Mutating a minibinder against a Mur ligase N-terminal domain

The target is a Mur ligase N-terminal catalytic domain-containing protein from a Chloroflexota bacterium: MRLDELARGAGAVLEGDPEVEITGIAYDSRRVSPGDLFVAVHGLHVDGHHYVGDAVAKGAAAIALERRVEVPKGVAVLRMPSTRIGLAELSAEFYGPVR

The starting design is a 68-residue minibinder: DEEDEDEEEEIERIIRGIIYHIENLYVVLKLLIKNFKEDLSPSRIRAIIFFFLDNLREPIEELEDLIQ

This is the structural model for those sequences.
């Protein structure tokens, strides 16, 4: 699925290459596969924003963020007010849509 | 003694990771109930829930390995 389609479906602001192909969704940096959109979620005990570098190192094709953090150069970013809510919306868009 | 403390810290890290996955599953279930996508098909709902449940498998296995 193209990154711009995911961004439009979730109402996110896209920064970077809109034609990036997304082949999966991850929110745990240890489970990132090449081509994944990594969604940084701020939980009670774990803040995914601290693991963006790890996610990119594992092959994340794009990163979804709710606040500004350093992102390796050349990596596309989806910005949204809440990545916790956004993760649910992105999952529904990626796994759920009838075509 | 020190091995016990190191193992306890590793168990705590794994548990915090499991809580993180449960937090995300909880939010998505609330949104599904709160009607954010009421026109979702049963197969779409299953795929969403399965995605979050599948993320729990590995950390649960890690915890089981440590407490055996």

The site on the target combines loops, which carry Y27, D28, R31 and the stretch from G43 to V46, with a helical surface running from R84 to Y95. The binder lays two helices across it. All structures and binding effects here come from computation, not experiment. Each trial is compared with the parent sequence, the best design so far.

The first trial pairs E23M with F52I. Binder E23 lies against target G43 and L44, hydrogen-bonds to the L44 backbone and forms a salt bridge with R84, while F52 rests on target Y27 and L87. The prediction reads: probably a worse binder. The variant has no reliable pose and is dropped. Methionine cannot form the salt bridge and isoleucine lacks the aromatic ring, so either could be responsible.

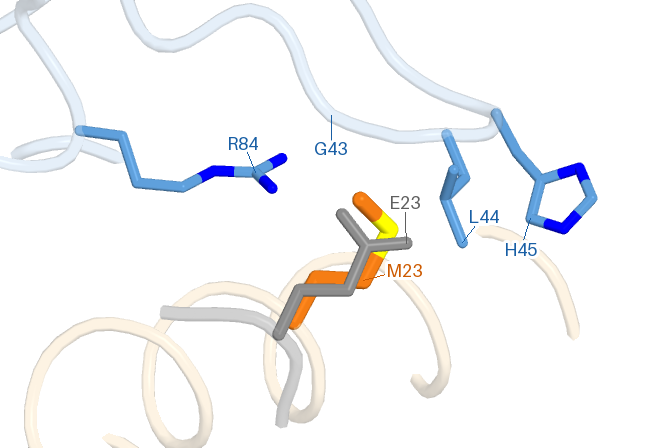
E23M overlaid on the parent's pose near target G43, L44, H45 and R84, with the old side chain gray, the new one orange and target residues blue. Throughout, dashed lines are the polar contacts of just the one model drawn; only those that persist from model to model count as bonds in the text.

Trial 2 combines E58Y and E62S. Binder E58 forms a salt bridge with target R31, and E62 only grazes R30. Binding-wise, the variant is predicted to be impaired. The model cannot place it with confidence, and the parent stays. Removing acidic side chains beside the target's arginines may cost electrostatic attraction.

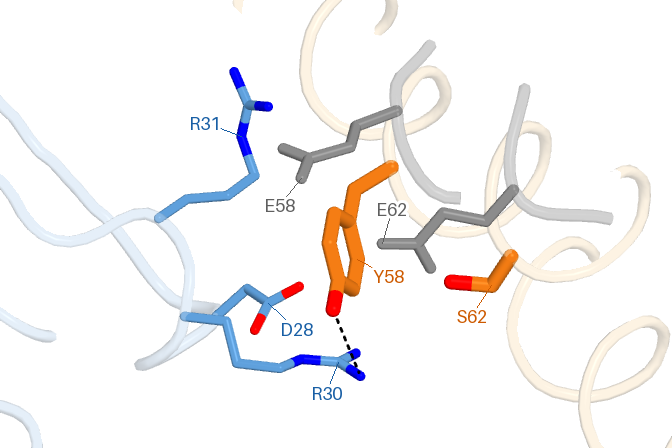
E58Y and E62S near target D28, R30 and R31.

Trial 3 makes F51V and N55E. Binder F51 sits against target I25, Y27 and Y95, while N55 touches Y27 and hydrogen-bonds to R31. Introduced together, the mutations compromise the predicted affinity. No dependable pose emerges, and neither is kept. Valine may be too short to span the surface that phenylalanine covers, though the trial does not isolate that effect.

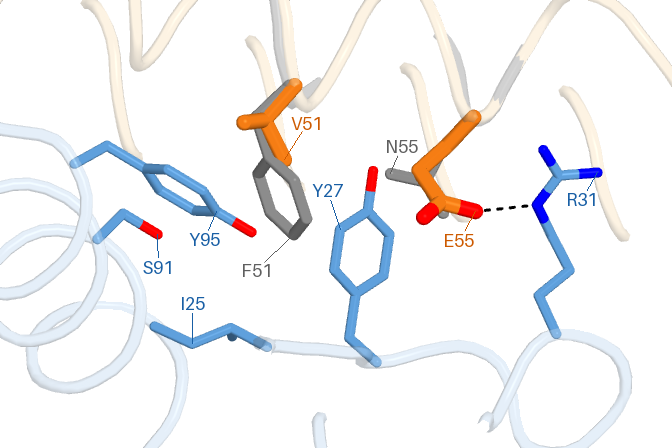
F51V and N55E near target I25, Y27, R31, S91 and Y95.

Trial 4 brings R16N and S43E. Binder R16 leans on target H45, and S43 has no lasting contact with the target. Given this pair, the model expects improved binding, and both enter the parent sequence. N16 still touches H45 and E43 has no steady partner, so the contacts explain neither the gain nor which mutation supplies it.

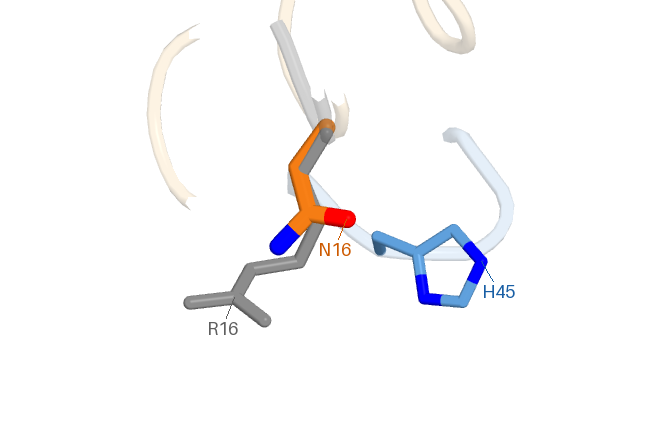
R16N beside target H45.

Trial 5 is R44Q, in the binder's second helix, where the arginine lies against target G96 and P97. The computed verdict is probably a better binder, and Q44 is carried forward. Glutamine keeps the G96 contact and adds a hydrogen bond to its backbone, while binder K37 gains contact with target A92. The shorter, neutral amide seems well matched to this exposed backbone.

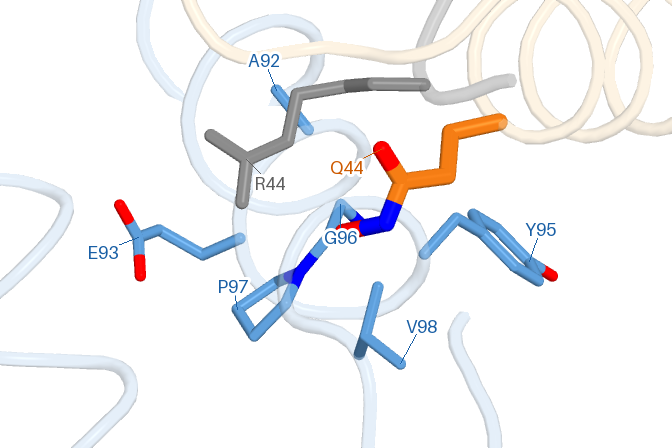
R44Q beside target A92, E93 and Y95 through V98.

Trial 6 couples N16Y with N55E. Binder N16 touches target H45, and N55 contacts Y27 and hydrogen-bonds to R31. In binding terms, the modelled variant is about unchanged, so the parent stands. Y16 keeps the H45 contact. E55 forms a salt bridge with R31, but binder D54 loses its own, so one charge pair may simply replace another. This makes F51V the likelier culprit in trial 3, although the accompanying mutations differ.

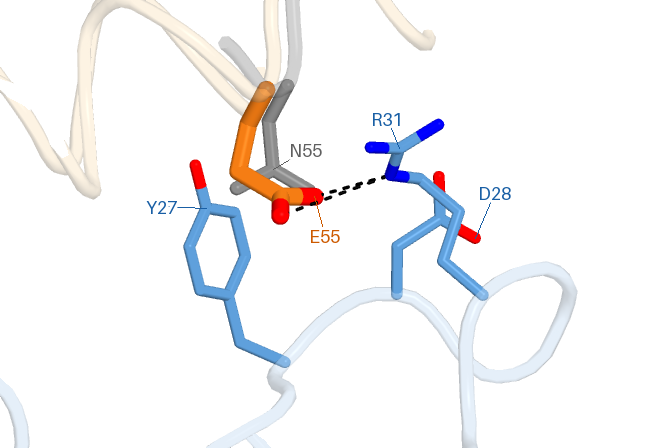
N55E near target Y27, D28 and R31.

Trial 7 is I48A, at a second-helix position that packs against target S91, A92 and Y95. In this parent, the mutation severely compromises the expected affinity and is discarded. Alanine still meets S91 and A92 but no longer reaches Y95. Binder L40, E43 and Q44 pick up contacts, while F36 loses target E89 and K37 loses A92 and its salt bridge with E93. Isoleucine's bulk probably helps seat the neighboring binder loop.

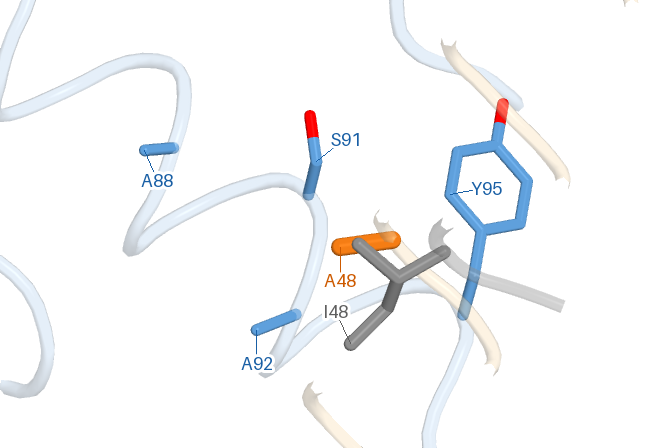
I48A facing target A88, S91, A92 and Y95.

Trial 8 is L31W, in the binder's first helix, where leucine only brushes target I85 and A88. With this mutation, the model anticipates diminished binding, and leucine stays. Tryptophan reaches A88, E89 and A92, but binder F36 loses E89 and K37 loses A92 and E93. The large ring appears to compete with the binder's own loop for the same surface.

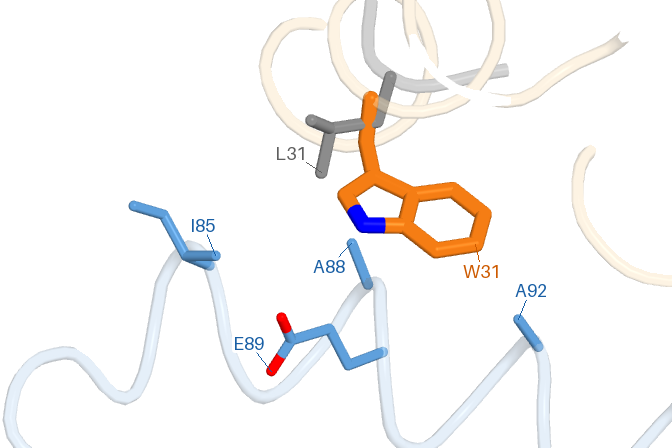
L31W facing target I85, A88, E89 and A92.

Trial 9 is G17Y, also in the first helix, where glycine makes only glancing contact with target V46. The forecast is probably a better binder, and Y17 joins the parent sequence. Tyrosine packs against target D28, R30 and V46, and binder E58 gains packing on R31. The ring plausibly fills space that glycine leaves empty, and replacing glycine also tends to steady a helix.

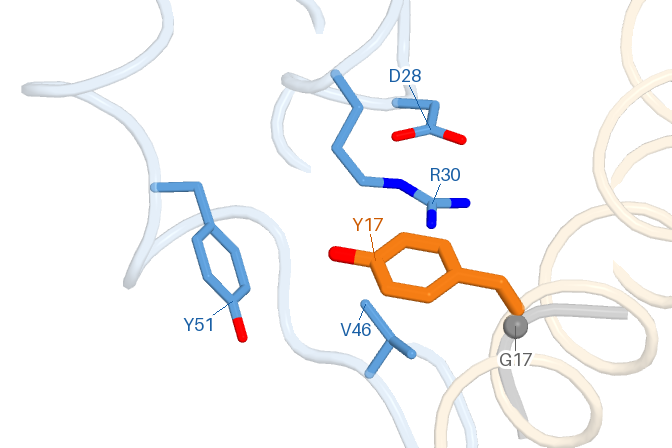
G17Y among target D28, R30, V46 and Y51.

Trial 10 is N24S. This first-helix asparagine nestles against target Y27 and L87. As for binding, the variant is predicted to be greatly impaired. It has no trustworthy pose and is set aside. Serine is also polar but shorter, which suggests that the size and shape of asparagine matter in the middle of the site.

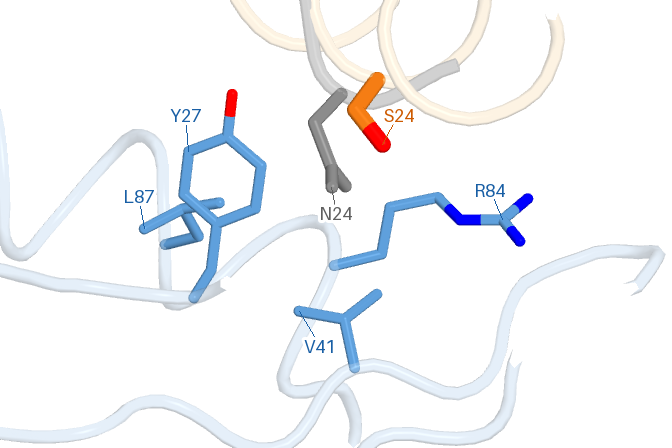
N24S overlaid on the parent's pose near target Y27, V41, R84 and L87.

Trial 11 returns to I48A, now in the parent carrying Y17, where I48 contacts target S91 and A92. Placed in this background, alanine lowers the predicted affinity, though less sharply than before, and is not kept. It retains both contacts, and binder L31 and F51 gain contact with A88 and S91, respectively. However, F36 comes away from target A88, E89 and A92, again suggesting that the loop depends on bulk at position 48.

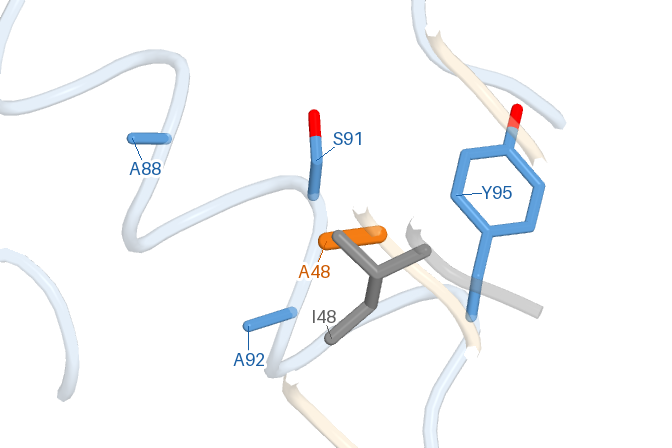
I48A near target A88, S91, A92 and Y95.

Trial 12 is L31Y, replacing the binder leucine that skims target I85 and A88. Given tyrosine here, binding is expected to diminish, and the parent is retained. Y31 covers A88, E89 and A92, exactly the residues that binder F36 loses, while Q44 gains contact with target Y95. As with tryptophan, the new ring seems to displace an existing interaction.

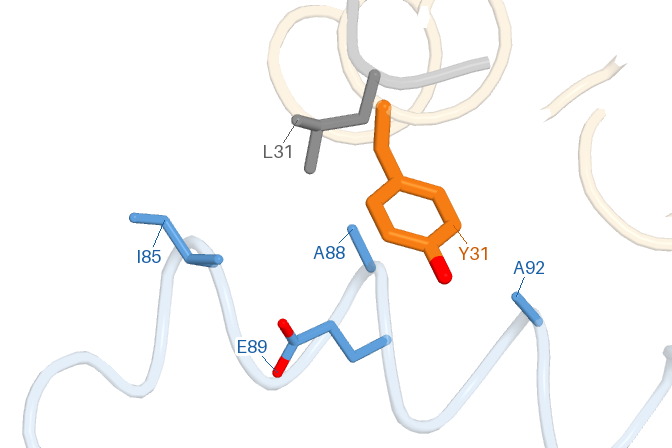
L31Y facing target I85, A88, E89 and A92.

Trial 13 is Y17W, exchanging the binder tyrosine that lies against target D28, R30 and V46. The model's assessment is probably a much worse binder, so Y17 remains. Tryptophan hydrogen-bonds to D28 and touches R30, but gives up packing on D28 and V46. Farther away, binder F36 loses A88 and A92, and K37 loses A92. The wider ring may fit poorly enough to shift the whole binder.

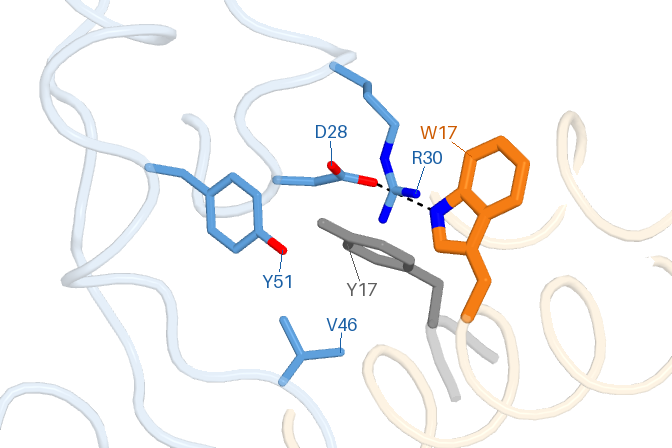
Y17W among target D28, R30, V46 and Y51.

Trial 14 is Y17K, replacing the same ring and its contacts with target D28, R30 and V46. On binding, the computed result is an impaired variant, which is not adopted. Lysine keeps only the R30 contact, bringing like charges together, and binder E58 loses its packing on R31. Repulsion and reduced packing probably both contribute.

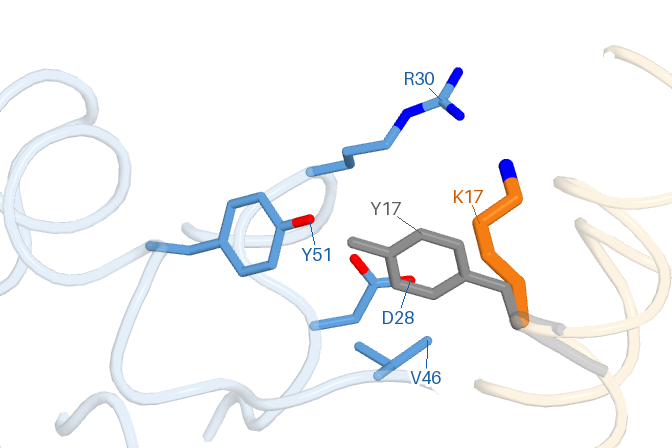
Y17K among target D28, R30, V46 and Y51.

Trial 15 is I48E, at the binder isoleucine resting on target S91 and A92. Built into the binder, glutamate gives a badly compromised predicted affinity. No convincing pose is found, and isoleucine stays. Burying a charge against these small, uncharged residues likely costs hydration with no compensating partner.

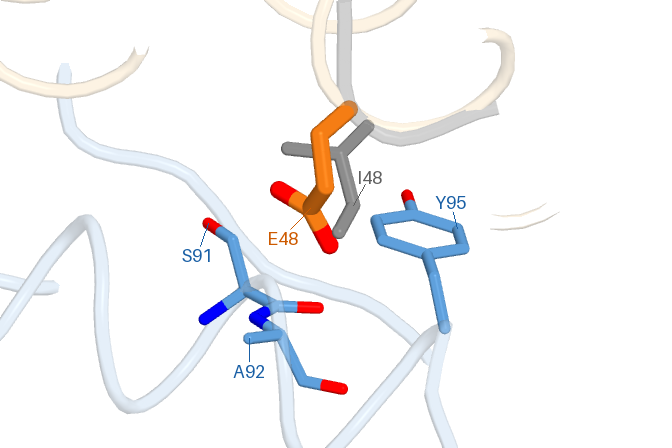
I48E overlaid on the parent's pose near target S91, A92 and Y95.

Trial 16 is K37E, in the loop between the binder's helices. The lysine hydrogen-bonds to the backbone of target G9, packs on A92 and E93, and forms a salt bridge with E93. Given the charge reversal, the model expects weaker binding, and the parent is kept. E37 makes no stable target contact, and binder F36 loses A88, E89 and A92. Repulsion from E93 probably pushes the loop away.

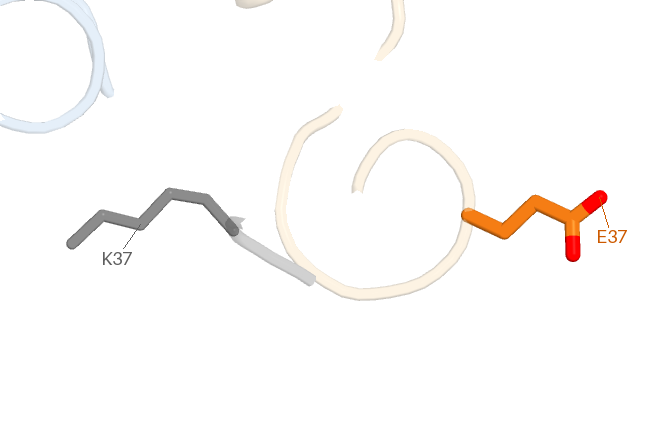
K37E with the parent overlaid on the variant's pose, and no target residue near enough to draw.

The best design overall comes from trial 9 and carries R16N, G17Y, S43E and R44Q. It has a confidently modelled interface and is predicted to bind far better than the starting design: DEEDEDEEEEIERIINYIIYHIENLYVVLKLLIKNFKEDLSPEQIRAIIFFFLDNLREPIEELEDLIQ

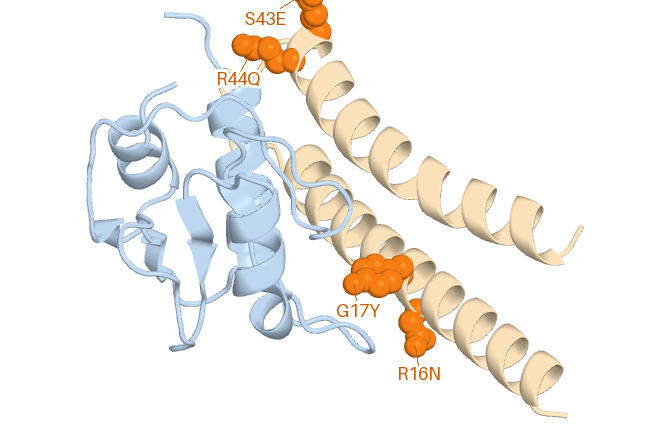
The final complex, with the target pale blue, the binder pale orange and side chains that differ from the start as orange spheres.

The predictions favor a binder that surrounds target Y27 with Y20, H21, N24, F51 and F52. Of these, only N24 is tested alone, and it is preferred over serine. Binder position 17 is best served by tyrosine against target D28, R30 and V46, ahead of glycine, tryptophan or lysine. Along the target helix, the model prefers a bulky hydrophobic side chain at binder position 48 and a modest leucine at 31, leaving room for F36. Just beyond that helix, it favors glutamine at 44, bonding to the target's G96 backbone.

The modelled charge pairs are binder K37 with target E93, E23 with R84, and D54 and E58 with R31, though only K37 is probed by a single mutation. The predictions argue against shrinking or charging position 48, crowding the binder's loop with an aromatic ring at 31, and placing like charges beside target R30 or E93.